# Fitting a minibinder to a bacterial CoA-binding protein

The site on this bacterial CoA-binding protein poses a problem of mixed chemistry. Nonpolar side chains lie among acidic and basic ones, along strands, loops and helices that also expose backbone groups. A binder has to cover the greasy surface without burying a charge or hydrogen-bonding group that has no partner.

Target sequence: MKPTIAIVGASTNRSKFGNRAVRAYARQGYDVYPIHPQAQTVEGLRAYPTIQDVPVAELDRVSFYVPPAVGLQVIGDVAKKQVREVWLNPGAESPELIAKGQALGLNMVVACSIVDIGEDPHRLDPR

The starting binder, a helical protein of 65 residues: DDERYAYNLKRAYNLVRGNFLMYLRGDITEEQFRNTIRGMLKHARSVGITREDMERIVERVAREV

Modelled complex:
């Protein structure tokens, strides 16, 4: 079974870390679910407006590339899925968001999800 | 089991090395780096990586960079 990830704050802008994450995880063999409020696709993959629209009940990872204020608004919906790890990347975390995720029973990881799988954000070609 | 431990050991190495390189390259601030140090250490412990494992990883990364 392929491992699964939803990327909250996926981007169509290839210089953004939310785009680099989509490409990195796809290259590493993940089933990737980009979350973007408007885009229909990200890097050729079907995108979803919200985490609730993702058509699987279980996710190995959910990775956040949105500001903490946005994360606070959506973390409750993440808790409605069965998620093994929730990654708050640099710039996406705050003490309030970490506390809220923990209170919801989520396994919160404050670190870069790209480097965790052995990818290097600098080597992901923006082209 | 041994495969899961080896997988998590590789992840711990990737996190230590990758976060340090991001800091050195200016991709993250010192405050962000300090926060991710705490996060990756907590995560590594939660998946069974020992203090001895982490010491070996840090020593290895220090030689590489």
């Amino acid at each position: 079974m392929k491992p699964t990830i939803a990327i909250v704050g996926a981007s169509t802008n290839r210089s953004k870390f939310g785009n680099r994450a989509v490409r990195a995880y796809a290259r590493q063999g993940y089933d990737v679910y980009p979350i973007h409020p408007q885009a229909q696709t990200v890097e050729g993959l079907r995108a979803y407006p919200t985490i609730q629209d993702v058509p699987v009940a279980e996710l190995d990872r959910v990775s956040f590339y949105v500001p903490p204020a946005v994360g606070l608004q959506v973390i409750g919906d993440v808790a409605k899925k069965q998620v093994r790890e929730v990654w708050l990347n640099p710039g996406a975390e705050s003490p309030e968001l970490i506390a809220k995720g923990q209170a919801l029973g989520l396994n919160m990881v404050v670190a870069c999800s790209i480097v965790d799988i052995g990818e290097d954000p600098h080597r992901l070609d923006p082209r | 089991d041994d495969e899961r431990y080896a997988y998590n050991l590789k992840r711990a190495y990737n996190l230590v090395r990758g976060n340090f390189l991001m800091y050195l390259r200016g991709d993250i601030t010192e405050e962000q780096f300090r926060n991710t140090i705490r996060g990756m250490l907590k995560h590594a412990r939660s998946v069974g990586i020992t203090r001895e494992d982490m010491e070996r990883i840090v020593e290895r990364v220090a030689r590489e960079v």

Every structure and binding verdict here comes from computation, not experiment. All edits are to the binder, and each variant is compared with its parent, the best design up to that point.

## 1. Arg45→Ser

Is Arg45→Ser predicted to make the binder weaker? Yes, much weaker.

Position 45 lies in the binder's second helix, where neither arginine nor serine keeps up any contact with the target. The contacts therefore do not explain the drop, and the starting design remains the parent.

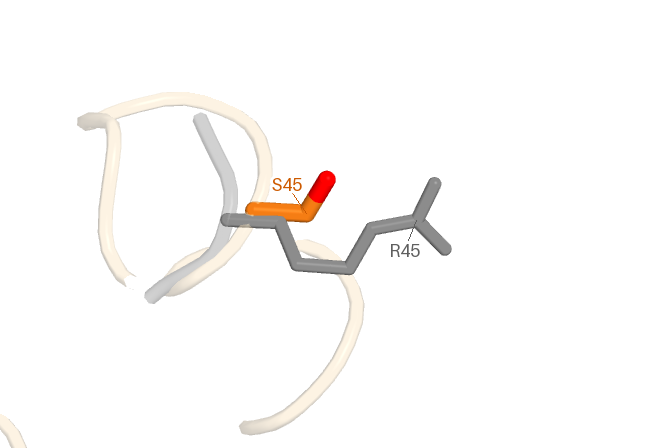
Arg45→Ser, with no target residue near enough to draw; in close-ups the old side chain is gray, the new one orange and target residues blue. Throughout, dashed lines are the polar contacts of just the one model drawn; some don't hold up in repeat predictions, and the text doesn't count them.

## 2. His43→Asn

What is the predicted effect of His43→Asn on binding? Positive, and strongly so.

In the second helix, histidine rests against target Val109. Asparagine instead hydrogen-bonds to target Gln102 and the Met108 backbone, and lies against Met108 and Val110. Its small amide probably suits the polar groups around this strand better than a ring does.

The whole binder shifts too. Binder Leu15 gains contact with target Ala111 and Val115, while binder Tyr7 and Asn14 lose their hydrogen bonds, so the benefit may not be purely local. This variant becomes the parent.

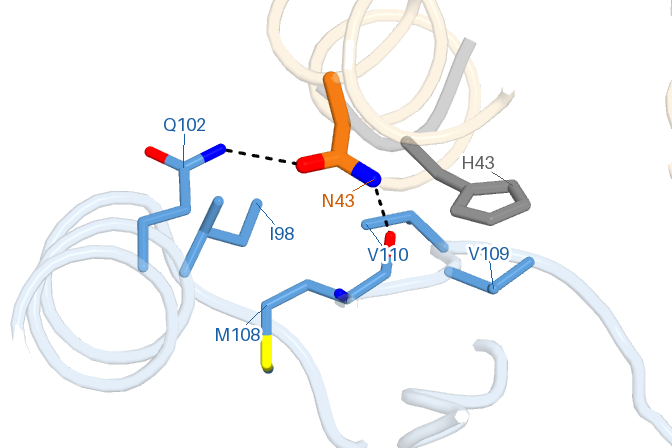
His43→Asn near target Gln102, Met108, Val109 and Val110, with the old binder laid onto the new pose.

## 3. Ile28→Val

Would Ile28→Val be expected to help or hurt the interaction? Hurt, badly.

Ile28, in the loop between the binder's first two helices, leans on target Pro90. With valine, the binder cannot be placed reliably on the target. The extra carbon of isoleucine may be needed to reach the proline ring or to support the loop. The parent keeps Ile28.

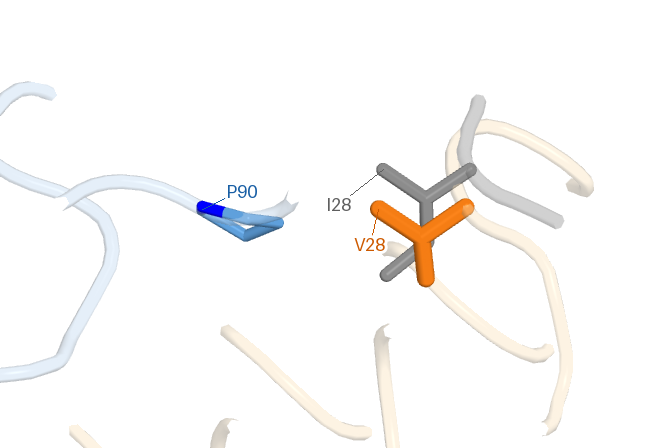
Ile28→Val beside target Pro90.

## 4. Asn14→Arg and Arg25→Tyr

How would you rate Asn14→Arg with Arg25→Tyr for predicted binding? Beneficial, most likely.

Both sit in the first helix. Asn14 only grazes target Val115, whereas arginine forms a salt bridge with target Asp116 and a hydrogen bond to its backbone. Tyr25 gives up the old salt bridge to target Asp120 but stays against His122. Binder Met22 also picks up target Phe17. The gain cannot be assigned to either edit alone, and both are carried forward.

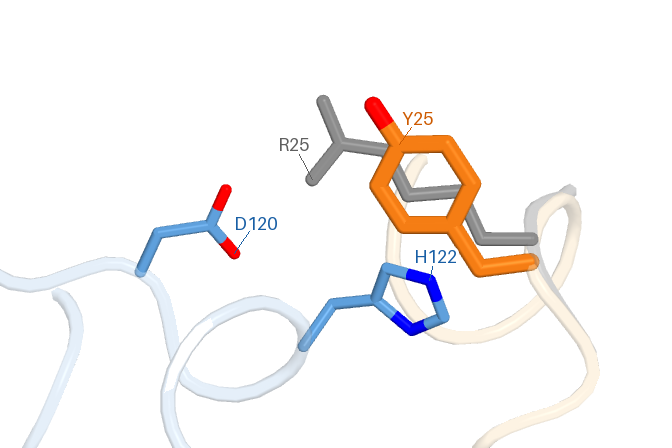
Arg25→Tyr with target Asp120 and His122.

## 5. Arg11→Glu and Leu15→Met

Do Arg11→Glu and Leu15→Met make the modelled binder stick better? No, they make binding far worse.

In the parent's first helix, Arg11 pairs with target Glu85 and Asp116, despite the nearby positive charge of target Arg61. Leu15 nestles among target Trp87, Ala111, Val115 and Asp116. The variant has no dependable pose. Glutamate facing acids is a plausible cause, although the more flexible methionine may contribute. Neither edit is kept.

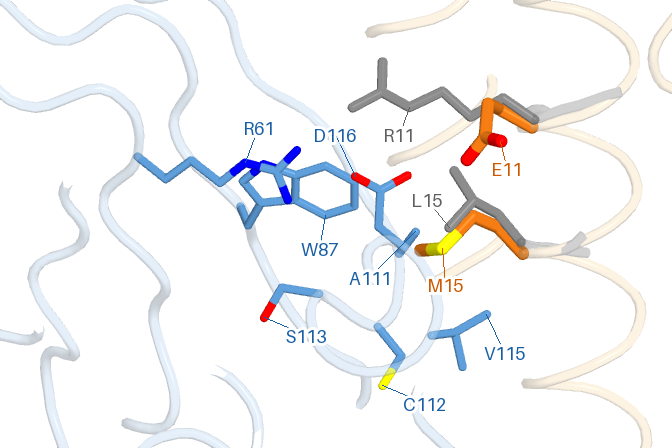
Arg11→Glu and Leu15→Met laid onto the earlier design's pose, near target Arg61, Trp87, Ala111, Val115 and Asp116.

## 6. Asn19→Ile, Arg38→Ser, Gly39→Ala and Arg45→Ser

Do Asn19→Ile, Arg38→Ser, Gly39→Ala and Arg45→Ser weaken predicted binding? No, they strengthen it.

In the first helix, Asn19 hardly reaches target Pro90, but isoleucine settles against Pro90 and Ala111. In the second, alanine adds a methyl group against target Val110, which glycine only skims. Positions 38 and 45 make no lasting contact before or after. Binder Ser46 gains target Val109, while binder Met40 leaves target Ala111 and binder Asn43 loses its backbone hydrogen bond.

Better nonpolar coverage is a reasonable explanation, but no edit is isolated. All four enter the parent, including Arg45→Ser, whose earlier cost apparently depends on context or is outweighed here.

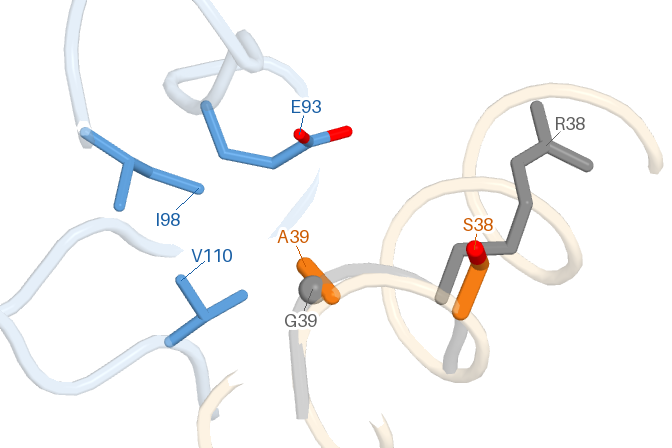
Gly39→Ala and Arg38→Ser near target Glu93, Ile98 and Val110.

## 7. Arg4→Glu and Tyr25→Arg

What is the computed effect of Arg4→Glu with Tyr25→Arg? Neutral.

Position 4, early in the first helix, stays clear of the target with either charge. Arg25 restores the salt bridge to target Asp120 and, like tyrosine, touches His122. The bridge brings no evident gain, perhaps because water competes well for these charges. The parent is unchanged.

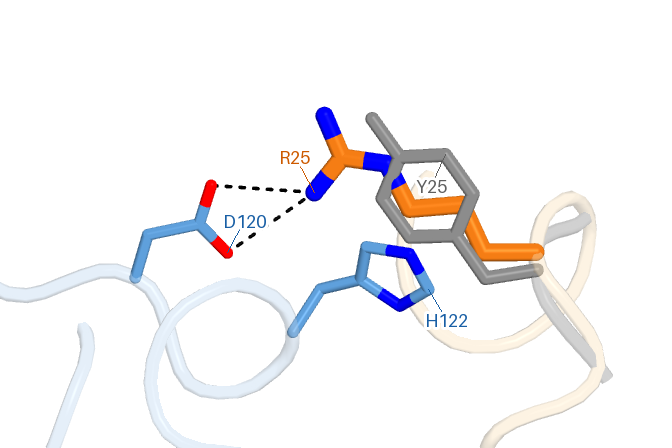
Tyr25→Arg with target Asp120 and His122.

## 8. Arg11→Lys, Leu15→Pro, Ile19→Val and Ala39→Trp

Would Arg11→Lys, Leu15→Pro, Ile19→Val and Ala39→Trp help or hurt in the model? Hurt, severely.

No trustworthy pose emerges, and each edit is a suspect. Lysine keeps the charge but lacks the broad guanidinium group that meets target Glu85 and Asp116. Proline can disrupt the first helix where Leu15 meets target Trp87. Valine shortens the reach toward target Pro90, and tryptophan may crowd target Val110. All four are dropped.

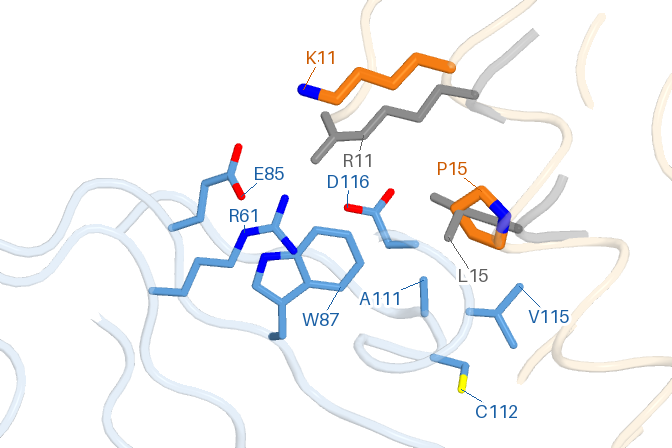
Leu15→Pro and Arg11→Lys among target Arg61, Glu85, Trp87, Ala111, Val115 and Asp116.

## 9. Ile19→Glu and Tyr25→Glu

How do Ile19→Glu and Tyr25→Glu rate for predicted binding? Neutral, most likely.

Glu19 trades the nonpolar contacts with target Pro90 and Ala111 for a hydrogen bond to the backbone of target Cys112. Glu25 still touches target His122 but brings a like charge near Asp120. Binder Asp27 gains a salt bridge to target Arg20, and binder Met40 loses target Val110. Gains and losses may cancel, and the parent stays.

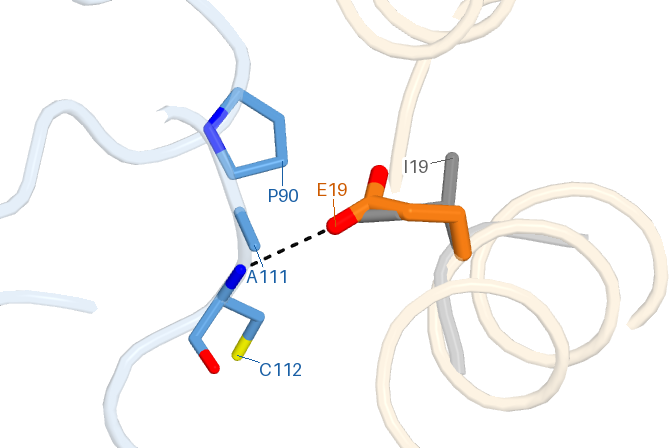
Ile19→Glu near target Pro90, Ala111 and Cys112.

## 10. Ala39→Asn and Ser46→Ile

Are Ala39→Asn and Ser46→Ile expected to tighten the binder's hold? No, they make binding worse.

Asn39 keeps contact with target Val110, adds Ile98 and hydrogen-bonds to Glu93. Farther along the second helix, Ser46 donates or accepts a hydrogen bond at the backbone of target Met108 and sits against Val109. Isoleucine has no hydroxyl and only brushes those residues. That loss, along with the broken bond from binder Asp27 to target His122, may outweigh what Asn39 adds. Neither edit is retained.

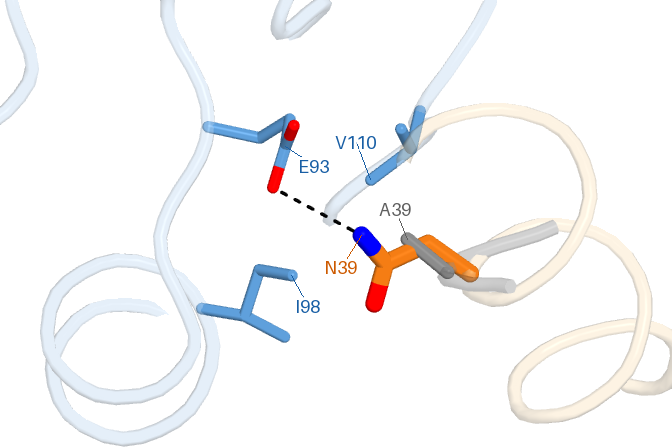
Ala39→Asn with target Glu93, Ile98 and Val110.

## 11. Ile28→Leu, Gln32→Arg, Ala39→Val and Ser46→Asp

Do Ile28→Leu, Gln32→Arg, Ala39→Val and Ser46→Asp give a weaker binder in the prediction? Yes, far weaker.

Leu28, Arg32 and Val39 keep their predecessors' contacts with target Pro90, Gly91 and Val110, respectively. Asp46, however, loses the hydrogen bond to the target Met108 backbone and makes only glancing contact. Binder Ile19 also comes away from target Pro90 and Ala111. A poorly partnered charge at position 46 could be costly, as could altered packing from the other edits. The parent stands.

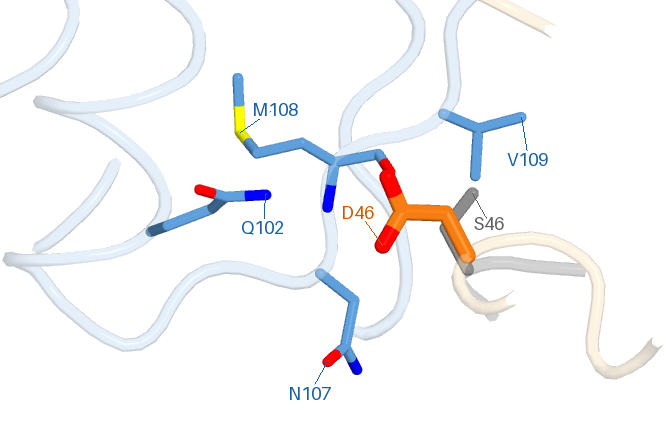
Ser46→Asp near target Gln102, Asn107, Met108 and Val109.

## 12. Arg11→His, Gly18→Met, Ile19→Leu and Asn35→Tyr

What is the predicted effect of Arg11→His, Gly18→Met, Ile19→Leu and Asn35→Tyr? Sharply negative.

The modelling finds no convincing placement. Histidine is shorter than arginine and mostly uncharged, so it probably cannot replace the salt bridges to target Glu85 and Asp116. Met18 and Tyr35 add bulk where the parent just skims target Val115 and Glu93, and Leu19 reshapes the side chain facing target Pro90. The cause cannot be singled out, and nothing is kept.

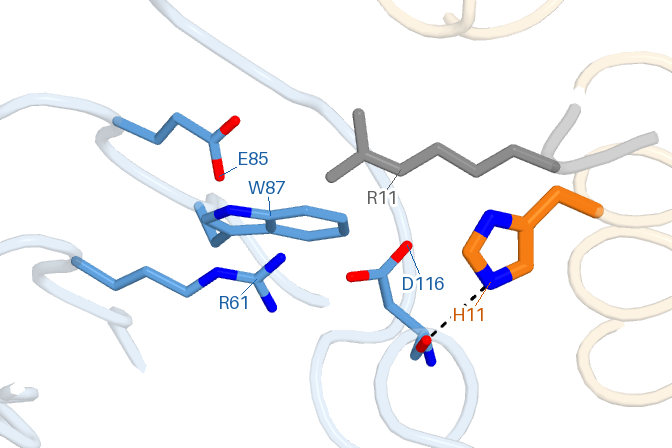
Arg11→His with target Arg61, Glu85, Trp87 and Asp116.

## 13. Arg14→Pro and Val47→Gln

Would Arg14→Pro with Val47→Gln help or hurt predicted binding? Neither, really.

Proline gives up arginine's bonds to target Asp116. In the second helix, Val47 scarcely meets target Val109, while glutamine hydrogen-bonds to target Asn107 and the Met108 backbone. Binder Asn43 regains its bond to that backbone as binder Ser46 loses its own. This stretch of the target seems to accept alternative polar partners. With no net gain, the parent remains.

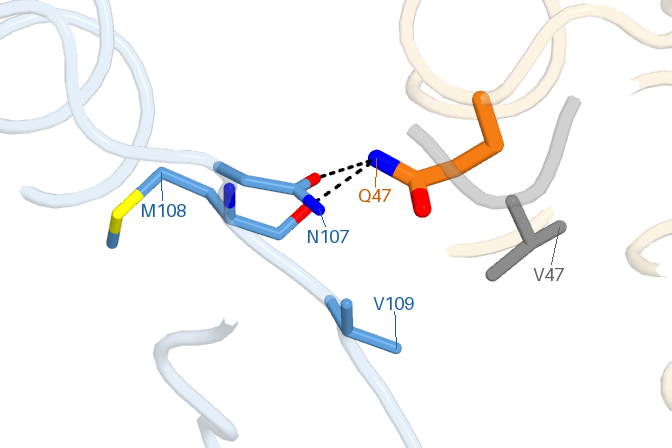
Val47→Gln near target Asn107, Met108 and Val109, with the old binder laid onto the new pose.

## 14. Arg14→Thr and Met40→Glu

How would you rate Arg14→Thr with Met40→Glu in the model? Very harmful, most likely.

The variant yields no reliable pose. Threonine removes the arginine that binds target Asp116, but the previous variant tolerates that loss. Suspicion therefore leans toward Glu40, which puts a charge where methionine, in the second helix, lies against nonpolar target Val110. This remains an inference, and both edits are discarded.

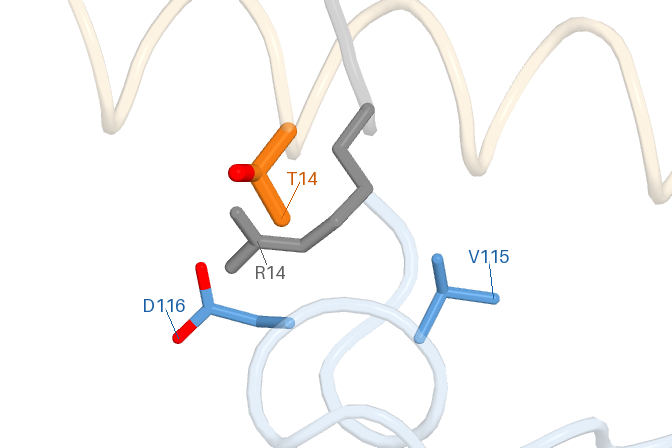
Arg14→Thr beside target Val115 and Asp116.

## 15. Gln32→Asn

Does Gln32→Asn improve the computed grip on the target? No, binding stays roughly where it was.

Gln32, in the second helix, rests on target Gly91. The shorter asparagine makes only faint contact with target Pro90 and Gly91, so this contact appears to contribute little. The parent keeps glutamine.

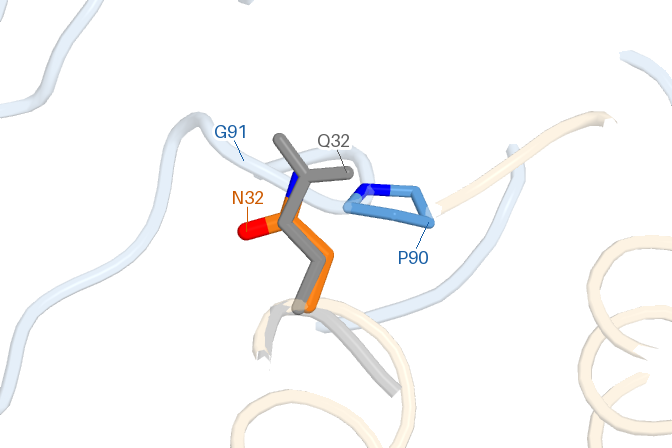
Gln32→Asn near target Pro90 and Gly91.

## 16. Ile19→Gly and Met40→Ile

Are Ile19→Gly and Met40→Ile predicted to weaken binding? Yes, greatly.

Glycine leaves no side chain to meet target Pro90 and Ala111, and it may loosen the first helix. Ile40 touches target Ala111 in place of Val110. Binder Asn43 and Ser46 also lose their hydrogen bonds to target Gln102 and the Met108 backbone, suggesting that the second helix sits less well. Either edit could be responsible, and neither is kept.

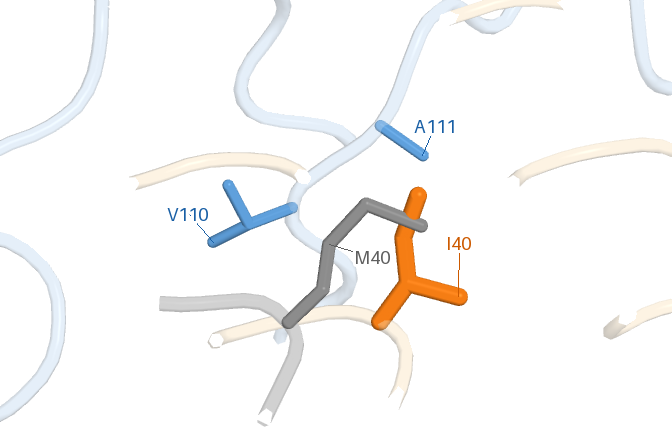
Met40→Ile with target Val110 and Ala111.

## 17. Arg14→Leu

What does Arg14→Leu do to predicted binding? Nothing much: the effect is neutral.

Leucine loses the salt bridge and backbone hydrogen bond to target Asp116 and just grazes Val115. Because the edit stands alone, it shows that the prediction does not depend on these bonds, however attractive they look. The parent retains arginine.

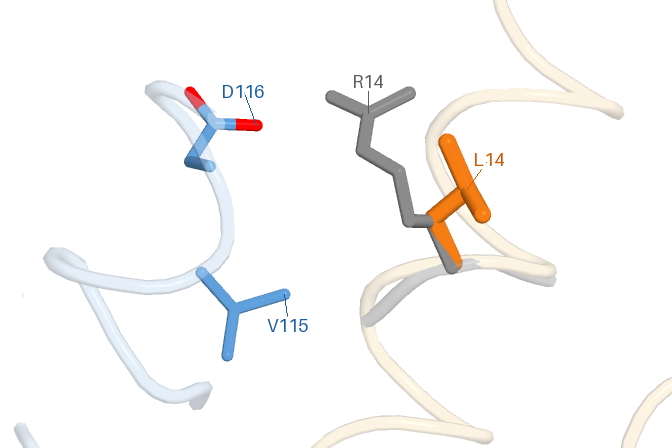
Arg14→Leu beside target Val115 and Asp116.

## 18. Leu15→Lys

Should Leu15→Lys be expected to help or hurt? Hurt, and by a wide margin.

Lysine still touches target Trp87 and Ala111 and even forms a salt bridge with Asp116. But it loses target Val115, and binder Arg11 loses its bridge to target Glu85. The new charge probably cannot repay the loss of leucine's snug nonpolar fit, and it may disturb the neighboring arginine. Leu15 stays.

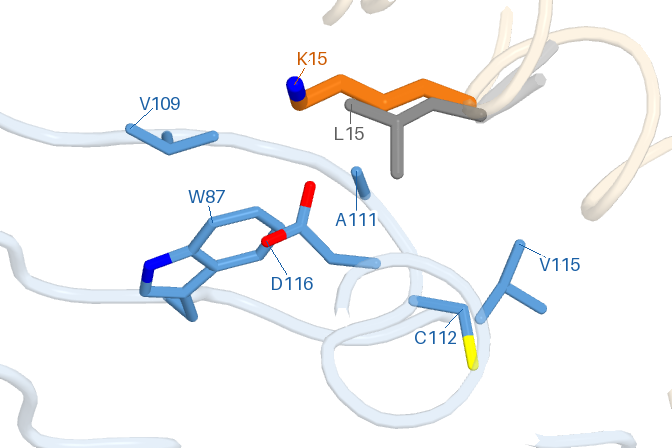
Leu15→Lys among target Trp87, Val109, Ala111, Val115 and Asp116.

## 19. Ile19→Leu

How does Ile19→Leu rate as a change to predicted binding? Neutral, most likely.

Leucine holds on to target Pro90 but not Ala111, and binder Met40 loses target Val110. Position 19 apparently does not need isoleucine's exact shape, which also makes this edit an unlikely sole cause of the drop in variant 12. The parent is kept.

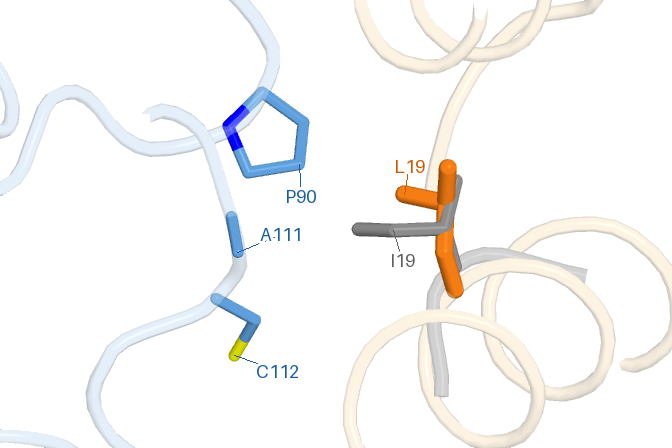
Ile19→Leu near target Pro90, Ala111 and Cys112.

## What this target wants from a binder

The best design is variant 6, which carries Asn14→Arg, Asn19→Ile, Arg25→Tyr, Arg38→Ser, Gly39→Ala, His43→Asn and Arg45→Ser. It is predicted to bind far better than the starting design, with a confidently modelled interface.

Final sequence: DDERYAYNLKRAYRLVRGIFLMYLYGDITEEQFRNTISAMLKNASSVGITREDMERIVERVAREV

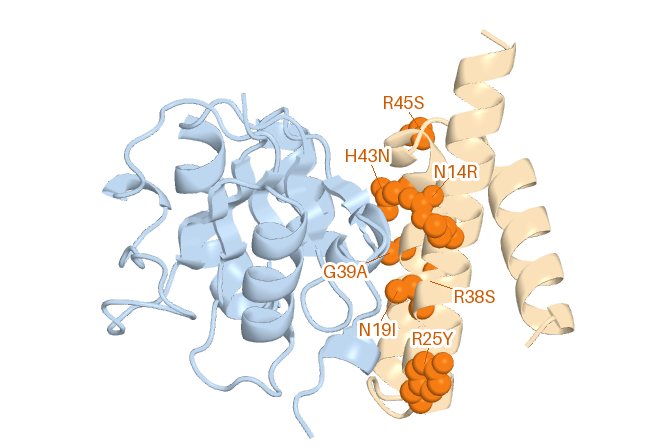
The final complex, with the target pale blue, the binder pale orange and side chains that differ from the start as orange spheres.

The predictions favor a nonpolar center with well-placed polar groups beside it. Single edits give the clearest support for binder Leu15 against target Trp87, Ala111 and Val115, binder Ile28 against target Pro90, and binder Asn43 beside target Gln102.

Combined edits suggest keeping binder Arg11 for target Glu85 and Asp116, small Ala39 and nonpolar Met40 for target Val110, and the hydroxyl of Ser46 for the target Met108 backbone. Binder Met22 covers target Phe17, Pro90, Cys112 and Pro121, though no variant tests it.

Binder positions 14, 25 and 32 allow more freedom. Position 19 accepts isoleucine, leucine or, in one combination, glutamate.

The predictions disfavor lysine at binder position 15 and shortening Ile28 to valine. Less directly, they warn against replacing Arg11, putting a charge at 40, enlarging 39 or stripping 19 to glycine. An extra salt bridge is not enough to justify an edit here, especially when it costs a close nonpolar fit.